# Mutating an antibody Fv against MMP0286

The target is UPF0248 protein MMP0286 from Methanococcus maripaludis: MLKELINKLLWHPDYNPEDYIINYLHRGAENDEKSVPLKNIVIEDSFLVFDETHIPFHRILEIVNTKTGEIIYKKR

The starting Fv, numbered sequentially along each chain: VH: QLQLQESGPGLVKPSETLTLTCTVSGGSVSDEDYTWVWIRQPPGKGLEWIGHIHGGEFADYNPSLKSRVTVSVDTSKNQFSLKLNSVAATDTALYYCARDYIDDDGKTEMIWGQGTLVTVSS VL: QSALTQPASVSGSPGQSITISCTGTSSDGEEFNSVSWYQQHPGKAPELMIYKVSNRPSGVSDRFSGSKSGNTASLTISGLQAEDEADYYCSSYDDNEKMVFGGGTKLTVL

The predicted pose of the binder on its target:
């Protein structure tokens, strides 16, 4: 489900990857949260990958459209 | 009830490879939610993070040890392992395995094994 | 090599309060959003006492409290008891969730 959503935002013609950010759980960051632009990631198995960083999908907290403010996915 | 138990040799000769295993009871090493950790403590000294493996799939290591260390998972035995190549006297330590967990609200659990002493000596 | 500095030892008398400090080398304070404190009795594994600067896990006495100011975190133990005599470690996570430990502090109860 989450992998299918992210792939849709990355590859489906109705969506622009530059419009989205992913907020994820990351200890060491302010409020244990960090953001990465969707355009900067690739998917490997159940991980987001960017800049040699691997974030498991279960650490994804929300996906937000930065142009509209719409929350596309929220874990809670 | 989750339990972690380290096992391996108590004595290793210099330049050889140290292999330790951590047997997990009451949980699964393949559970994506958990991080499986190796930490060591030289006698009379502090704690040093060695490395970990996320969700059984991706490992990260202490930069000072990265060239010599591998952490891996064996799902059939419900174990995760530490391999440290080319050991020296400075690798003498009490070795712990642990399970690290944080939920969506930032609530943290850290469950440690009892530790196993490894001595590197001729 | 720990990037977190702790005093080597502290002491206090039963019933008093003591504070153990943990100071990072970075001035941006980002490493200190996730400071944890561990208690280790002789011959035993460490136990998590505080996570995320000031939160206590279930079962940890409210005599243990945590705080931070700038790049210094503090563990305070009030109503000091003999069983509090132990080694205490702070830890944090870097941007890739790699753990860093302080050098440890031996608490002696007099």
């Amino acid at each position: 489900m989450l992998k299918e959503l992210i792939n849709k935002l990355l590859w489906h013609p109705d969506y622009n990857p530059e419009d989205y950010i992913i907020n994820y759980l990351h200890r060491g960051a302010e409020n244990d949260e960090k953001s990465v632009p969707l355009k900067n990631i690739v998917i490997e198995d159940s991980f987001l990958v960017f800049d040699e960083t691997h974030i498991p999908f279960h650490r994804i907290l929300e996906i937000v459209n930065t142009k509209t403010g719409e929350i596309i996915y929220k874990k809670r | 009830q989750l339990q972690l138990q380290e096992s391996g040799p108590g004595l290793v000769k210099p330049s050889e490879t140290l292999t330790l295993t951590c047997t997990v009871s009451g949980g699964s090493v393949s559970d994506e939610d958990y991080t499986w950790v190796w930490i060591r403590q030289p006698p009379g000294k502090g704690l040093e993070w060695i490395g970990h493996i996320h969700g059984g799939e991706f490992a990260d290591y202490n930069p000072s040890l990265k060239s010599r260390v591998t952490v891996s998972v064996d799902t059939s035995k419900n174990q995760f392992s530490l391999k440290l190549n080319s050991v020296a006297a400075t690798d003498t330590a009490l070795y712990y395995c642990a399970r690290d967990y944080i939920d969506d609200d930032g609530k943290t659990e850290m469950i440690w094994g009892q530790g196993t002493l490894v001595t590197v000596s001729s | 090599q720990s990037a977190l500095t702790q005093p080597a030892s502290v002491s206090g008398s039963p019933g008093q309060s003591i504070t153990i400090s943990c100071t990072g080398t970075s001035s941006d304070g980002e490493e200190f959003n996730s400071v944890s404190w561990y208690q280790q009795h002789p011959g035993k594994a460490p136990e998590l006492m505080i996570y995320k600067v000031s939160n206590r896990p279930s079962g940890v006495s409210d005599r243990f409290s945590g705080s931070k100011s700038g790049n210094t975190a503090s563990l305070t133990i009030s109503g000091l008891q003999a069983e509090d005599e132990a080694d205490y470690y702070c830890s944090s996570y870097d941007d890739n969730e790699k753990m860093v430990f302080g050098g440890g502090t031996k608490l002696t109860v007099l």

Nothing here is measured; all structures and effects on binding are predicted.

## Trial 1: heavy I102F, light E31R/D95S

Does the variant with heavy I102F and light E31R/D95S retain less affinity than the starting design?

Prediction: No, it retains about the same. Heavy Phe102 keeps isoleucine's contacts with target Leu25 and Arg27 and also reaches Arg59, while light Arg31 hydrogen-bonds to the backbone of target Gly28. Light Ser95, being uncharged, gives up aspartate's salt bridge to target Lys34. Gains and losses may cancel, and the starting design remains the running best.

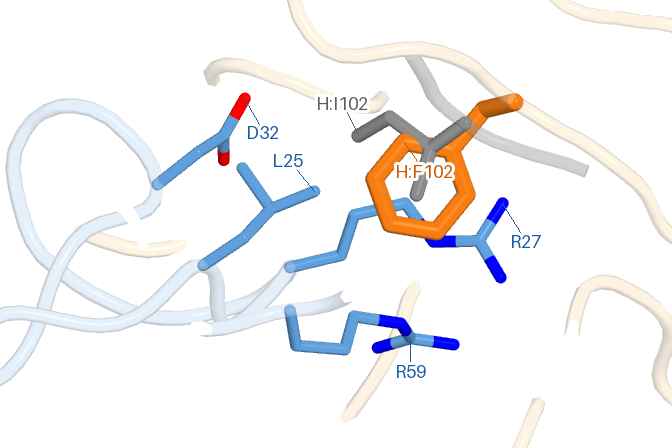
Heavy I102F, with the old side chain gray, the new one orange and target Leu25, Arg27, Asp32 and Arg59 blue. The close-ups each come from a single predicted structure, whose polar contacts are dashed; some don't hold up in repeat predictions, and the text doesn't count them.

## Trial 2: heavy H54Y, light E31R

Is binding impaired by heavy H54Y with light E31R?

Prediction: Not at all; it's enhanced. Heavy His54 rests against target Phe47; the larger tyrosine does too, but also reaches target His54 and hydrogen-bonds to its backbone. Light Arg31 lies against target Glu30, where a positive charge plausibly suits better than the old glutamate. Either mutation could be responsible, and both are carried forward.

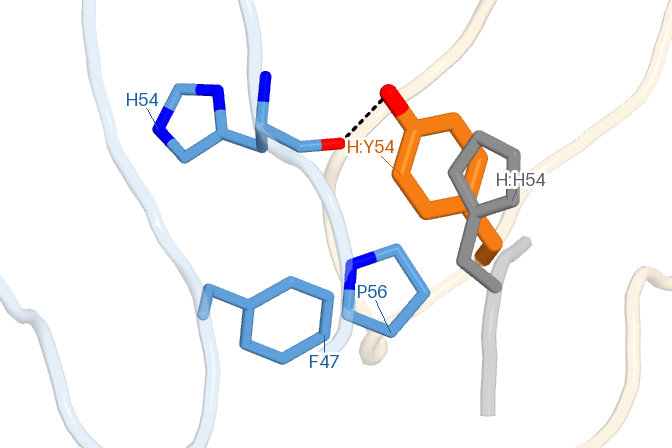
Heavy H54Y beside target Phe47, His54 and Pro56.

## Trial 3: heavy D104P, light R31F

Will the target be bound less tightly after heavy D104P and light R31F?

Prediction: No, about equally tightly. Heavy Pro104 touches target Lys75 as the aspartate does, while light Phe31 loses arginine's contact with target Glu30. Neither charge appears essential here, and the running best is unchanged.

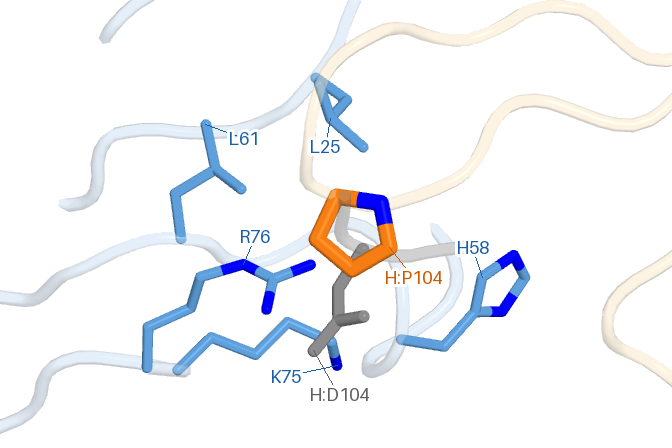
Heavy D104P with target Leu61, Lys75 and Arg76.

## Trial 4: heavy G55A, light R31F/D95S

Weaker or stronger: the binder with heavy G55A and light R31F/D95S?

Prediction: Neither. The binder shifts, and light Ser95 lacks aspartate's backbone hydrogen bonds to target His26 and Lys34. Heavy Ala55 and light Phe31 make little or no contact. New packing between heavy Tyr54 and target Pro56 may help compensate. None of the mutations is kept.

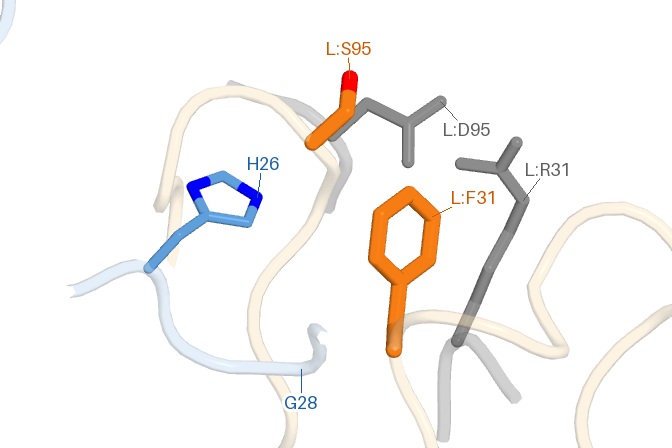
Light R31F/D95S near target His26 and Gly28, with the old binder overlaid on the new pose.

## Trial 5: light D95Y/N96L

Does the light D95Y/N96L variant retain less affinity than the running best?

Prediction: Yes, it retains less. Local contacts do not explain it: light Tyr95 keeps the backbone hydrogen bonds to target His26 and Lys34, and light Leu96 only grazes His26, as asparagine does. Farther away, heavy Phe58 parts from target Phe47, which may contribute. The pair is dropped.

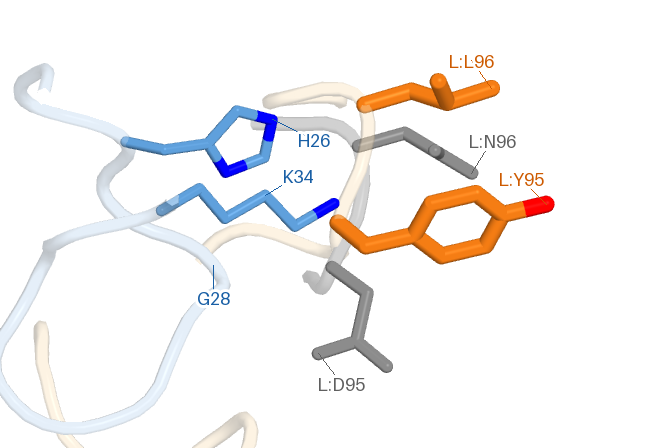
Light D95Y/N96L with target His26, Gly28 and Lys34.

## Trial 6: heavy Y54H, light E97Y

Is binding impaired by heavy Y54H with light E97Y?

Prediction: Yes, probably. Light Glu97 forms salt bridges with target Arg27 and Arg59, which a neutral tyrosine cannot do. The binder docks differently, with light Tyr97 near target Phe47 and His54, and heavy His54 against target Ser46 and His58. The lost charge may be what holds the original orientation. Neither mutation is kept.

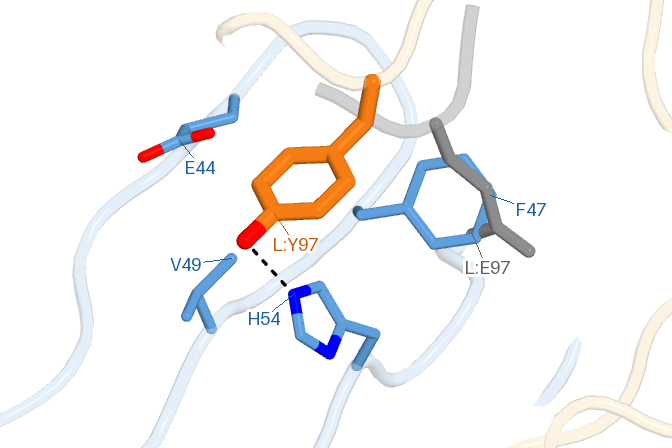
Light E97Y near target Glu44, Phe47, Val49 and His54, with the old binder overlaid on the new pose.

## Trial 7: heavy F58V/D100W, light Y93D

Will the target be bound less tightly after heavy F58V/D100W and light Y93D?

Prediction: Yes, far less tightly. No reliable binding arrangement emerges, so only the old contacts offer clues. Target Arg27 loses both its salt-bridge partner, heavy Asp100, and the packing and hydrogen bond of light Tyr93. The heavy Phe58 ring, which covers target Phe47 and His54, also goes. The blame cannot be divided, and all are discarded.

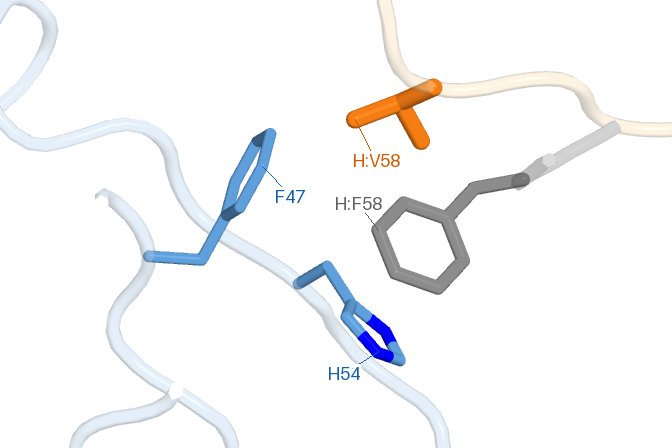
Heavy F58V with target Phe47 and His54.

## Trial 8: heavy T35I/I102F

Weaker or stronger: the binder with heavy T35I/I102F?

Prediction: Stronger. Heavy Phe102 still covers target Leu25 and Arg27 and extends to Asp32; a broad ring plausibly suits the leucine and the arginine's long side chain. Heavy Ile35 brushes target Arg27 and Arg59, where threonine makes no lasting contact. Since I102F comes with no net gain in trial 1, the credit is uncertain. Both join the running best.

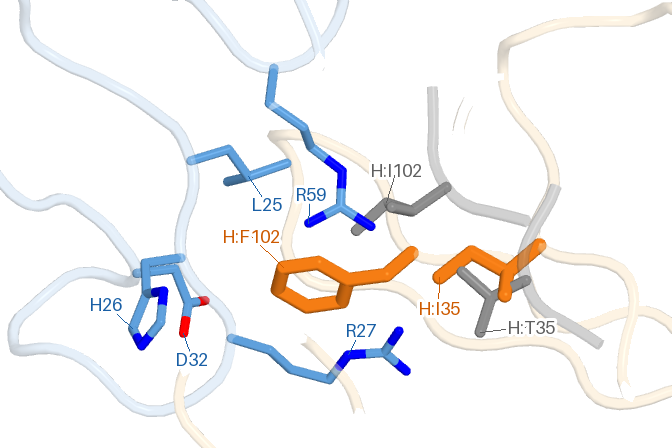
Heavy T35I/I102F with target Leu25, Arg27, Asp32 and Arg59.

## Trial 9: heavy D33E, light G29I/V35L

Does the variant with heavy D33E and light G29I/V35L retain less affinity than the running best?

Prediction: No, it holds more. The contacts do not show why. Heavy Glu33 only skims target His58, like the aspartate, and light positions 29 and 35 have no lasting target contact before or after. The larger side chains might steady their own loop. All three are carried forward.

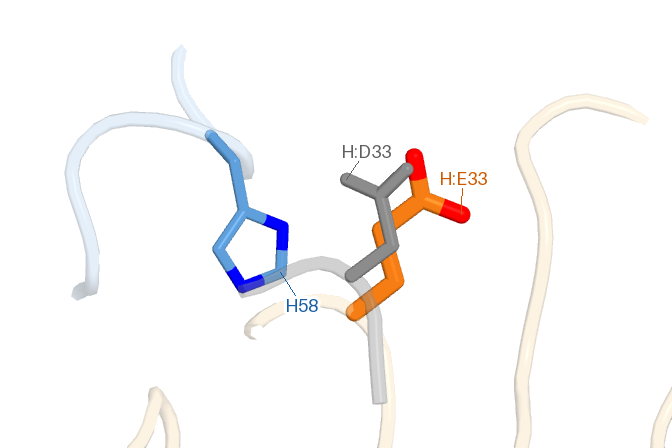
Heavy D33E beside target His58.

## Trial 10: heavy F102E, light N33H

Is binding impaired by heavy F102E with light N33H?

Prediction: Yes, severely. Heavy Glu102 loses the ring's packing against target Leu25, Arg27 and Asp32 and puts a negative charge beside that aspartate, a likely source of repulsion. The binder shifts, and light His33 trades asparagine's hold on target Gly28 for contacts from Ala29 to Asp32, apparently without making up the loss. Both are rejected.

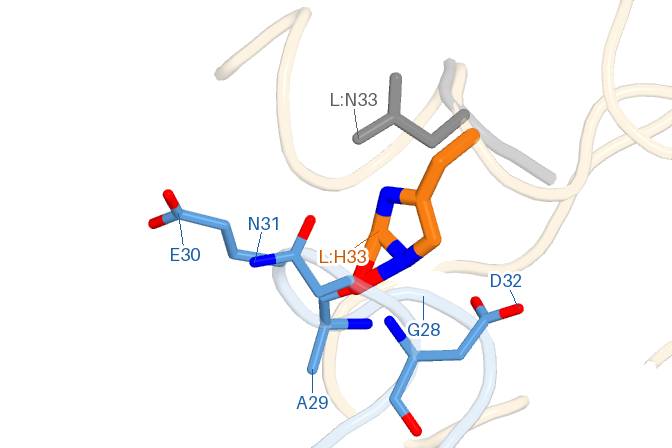
Light N33H along target Gly28 to Asp32, with the old binder overlaid on the new pose.

## Trial 11: light D95H/E97W

Will the target be bound less tightly after light D95H/E97W?

Prediction: Yes, much less tightly. In the running best, light Asp95 pairs with target Lys34, and light Glu97 with target Arg27 and Arg59. Bulky rings in place of both acids presumably leave this basic patch poorly matched, and the binder cannot be placed with confidence. The acids stay.

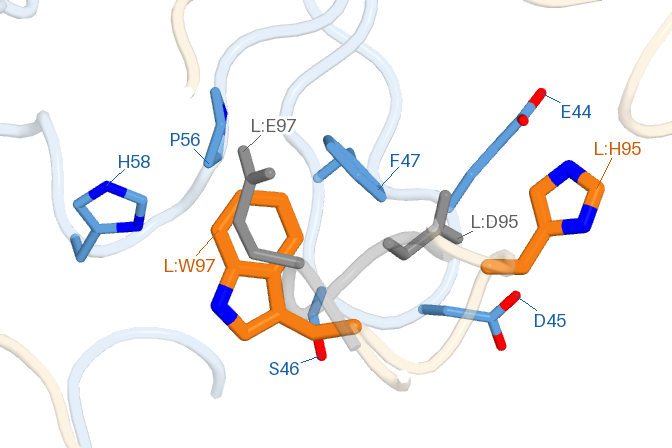
Light D95H/E97W near target Asp45, Phe47 and His58, with the old binder overlaid on the new pose.

## Trial 12: heavy F58H, light E97Q

Weaker or stronger: the binder with heavy F58H and light E97Q?

Prediction: Far weaker. Light Gln97 has glutamate's shape without its charge, and the salt bridges to target Arg27 and Arg59 disappear. In a different pose it meets target Ser46, while heavy His58 loses phenylalanine's contacts with target Phe47 and His54. Together with trials 6 and 11, this suggests that the charge matters. Neither mutation is kept.

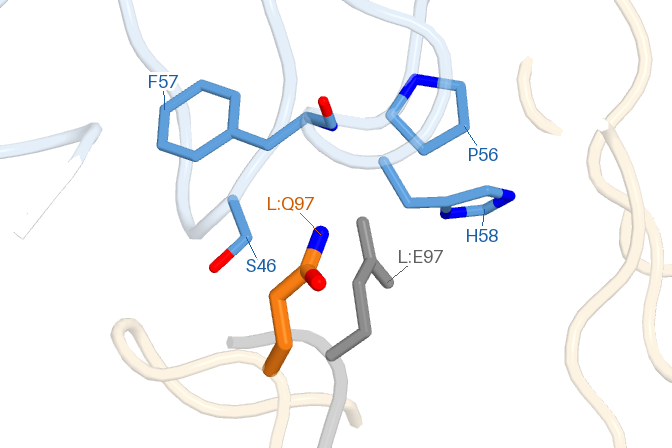
Light E97Q near target Ser46, Pro56 and His58, with the old binder overlaid on the new pose.

## Trial 13: light E30D/D95S

Does the light E30D/D95S variant retain less affinity than the running best?

Prediction: Yes, far less. Light Glu30 and Asp95 both form salt bridges with target Lys34; with one shortened and the other neutral, no dependable pose is found. D95S is tolerated in trials 1 and 4, so suspicion falls on the shorter reach of light Asp30, or on disturbing both together. The running best stands.

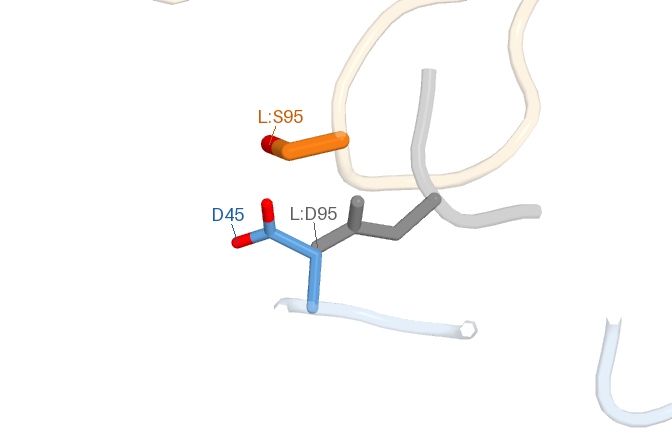
Light D95S near target Asp45, with the old binder overlaid on the new pose.

## Trial 14: heavy I35E/F58L

Is binding impaired by heavy I35E/F58L?

Prediction: Yes, impaired. Heavy Glu35 gains salt bridges to target Arg27 and Arg59, and heavy Leu58 still touches target Phe47 and His54, so these contacts alone do not explain it. Another acid may cost more to bury than it returns, or leucine may fit less well than a ring. Light Glu30 also loses its bridge to target Lys34. Both mutations are dropped.

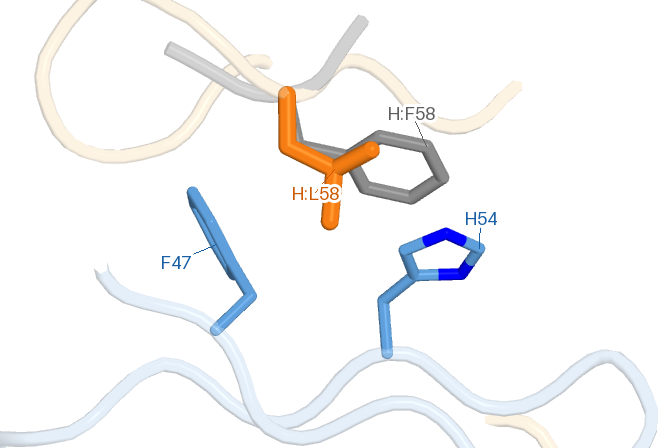
Heavy F58L with target Phe47 and His54.

## Trial 15: heavy I35W/E57K/F102Y

Will the target be bound less tightly after heavy I35W/E57K/F102Y?

Prediction: No, about as tightly. Heavy Lys57 turns a like-charge approach to target Asp45 into a salt bridge, but gives up glutamate's contacts with Ser46 and Phe47. Heavy Tyr102 keeps a ring on target Leu25 and Arg27 and hydrogen-bonds to their backbone, while heavy Trp35 remains peripheral. The exchanges seem to balance, and none is adopted.

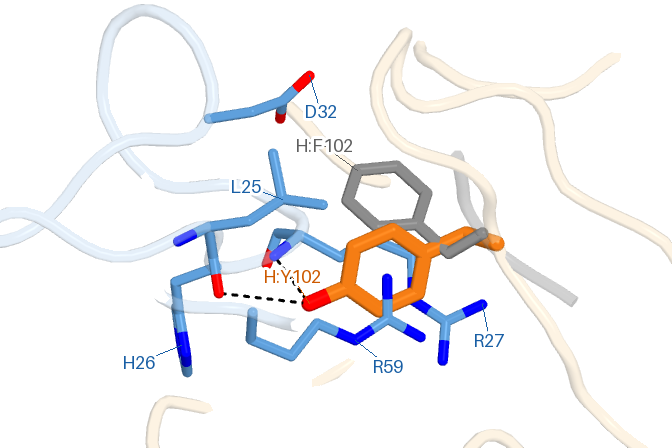
Heavy F102Y with target Leu25, His26, Arg27 and Arg59.

## Trial 16: heavy Y54F, light E30D

Weaker or stronger: the binder with heavy Y54F and light E30D?

Prediction: Much weaker. Both changes are conservative, yet no trustworthy pose remains. Heavy Phe54 lacks the hydroxyl of a tyrosine that hydrogen-bonds to target Arg59, and light Asp30 may fall short of target Lys34. E30D also features in the large loss of trial 13, making it the likelier cause, though it is never tested alone. Neither is kept.

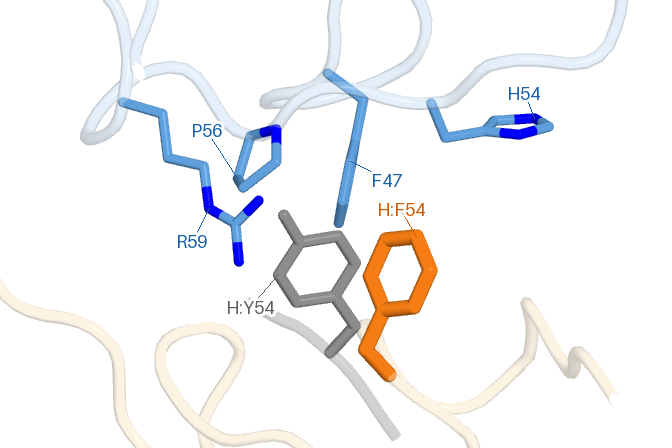
Heavy Y54F with target Phe47, His54, Pro56 and Arg59.

## Trial 17: heavy G55A, light N96L

Does the variant with heavy G55A and light N96L retain less affinity than the running best?

Prediction: No, it holds more. Light Leu96 gives up asparagine's hydrogen bonds to the backbone of target Glu52 and His54 and lies against Glu52 and Thr53, whose side-chain carbons may suit a nonpolar neighbor. Heavy Ala55 makes no lasting contact, but the adjacent Tyr54 regains target Phe47. The mutations appear separately without benefit in trials 4 and 5, so context seems to matter. Both are carried forward.

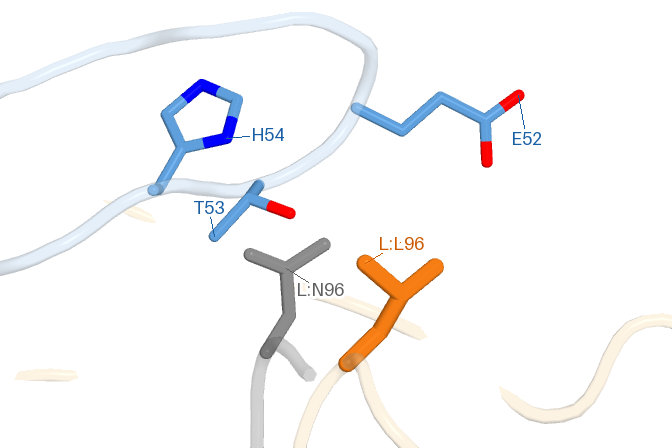
Light N96L with target Glu52, Thr53 and His54.

## Trial 18: heavy E57G/D100E

Is binding impaired by heavy E57G/D100E?

Prediction: Yes, impaired. Without a side chain, heavy Gly57 loses the hydrogen bond to target Ser46 and most contact with Phe47. Heavy Glu100 preserves the salt bridge to target Arg27, though its extra length might disturb the fit: light Glu30 and Asn33 let go of target Lys34 and Gly28, respectively. The pair is discarded.

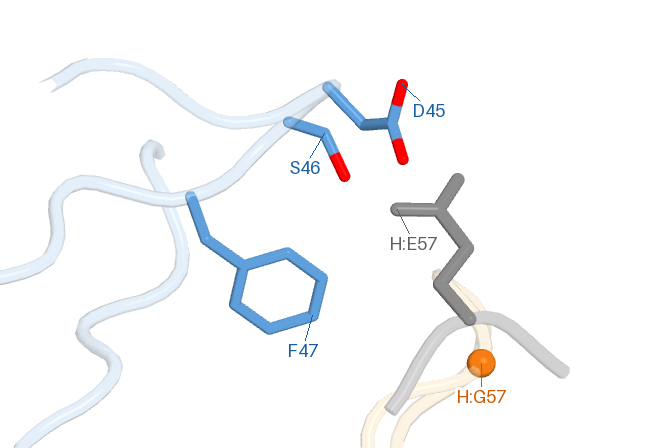
Heavy E57G with target Asp45, Ser46 and Phe47.

## Trial 19: heavy F58H/D103T

Will the target be bound less tightly after heavy F58H/D103T?

Prediction: No, about equally tightly. Heavy His58 sits against target Phe47 and His54 as phenylalanine does, and heavy position 103 only grazes target Leu25 with either side chain. A flat ring may be enough at heavy 58, which points to light E97Q as the main problem in trial 12. The running best is unchanged.

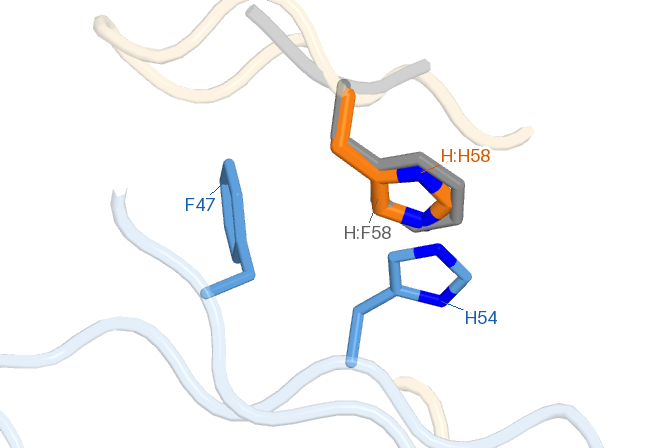
Heavy F58H with target Phe47 and His54.

## Which design comes out best?

The design from trial 17 does, carrying heavy D33E/T35I/H54Y/G55A/I102F and light G29I/E31R/V35L/N96L. It is predicted to bind far better than the start, with moderate confidence in the modelled interface.

Its sequence: VH: QLQLQESGPGLVKPSETLTLTCTVSGGSVSDEEYIWVWIRQPPGKGLEWIGHIYAGEFADYNPSLKSRVTVSVDTSKNQFSLKLNSVAATDTALYYCARDYFDDDGKTEMIWGQGTLVTVSS VL: QSALTQPASVSGSPGQSITISCTGTSSDIERFNSLSWYQQHPGKAPELMIYKVSNRPSGVSDRFSGSKSGNTASLTISGLQAEDEADYYCSSYDDLEKMVFGGGTKLTVL

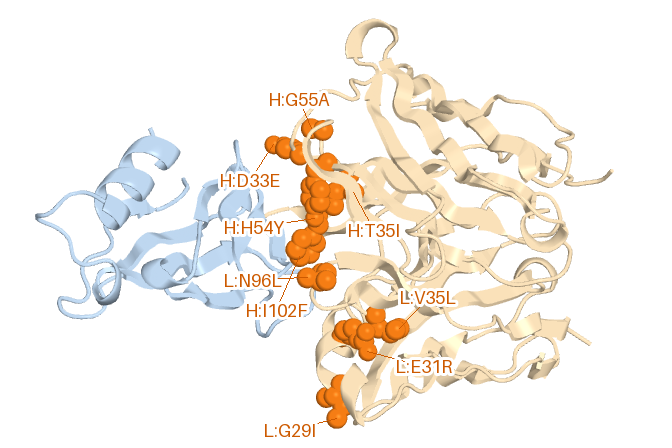
The final complex, with the target pale blue, the binder pale orange and side chains that differ from the start as orange spheres.

## What does this target want from a binder?

The predictions favor acids facing the target's basic residues: light Glu97 for Arg27 and Arg59, heavy Asp100 for Arg27, and light Glu30 for Lys34. They also favor rings, with light Tyr93 on target Arg27, heavy Phe102 or Tyr102 over target Leu25 and Arg27, heavy Tyr54 on target Phe47 and Pro56, and heavy Phe58 or His58 on target Phe47 and His54. Nonpolar heavy Ile35 and light Leu96 accompany predicted gains, although every preference is inferred from mutations made in groups.

The predictions argue against removing the charge at light 97, shortening light Glu30, putting an acid at heavy 35 or 102, stripping heavy 57 to glycine, or replacing the ring at heavy 58 with an aliphatic side chain. They favor adding packing around the existing salt bridges over simply adding more charge pairs.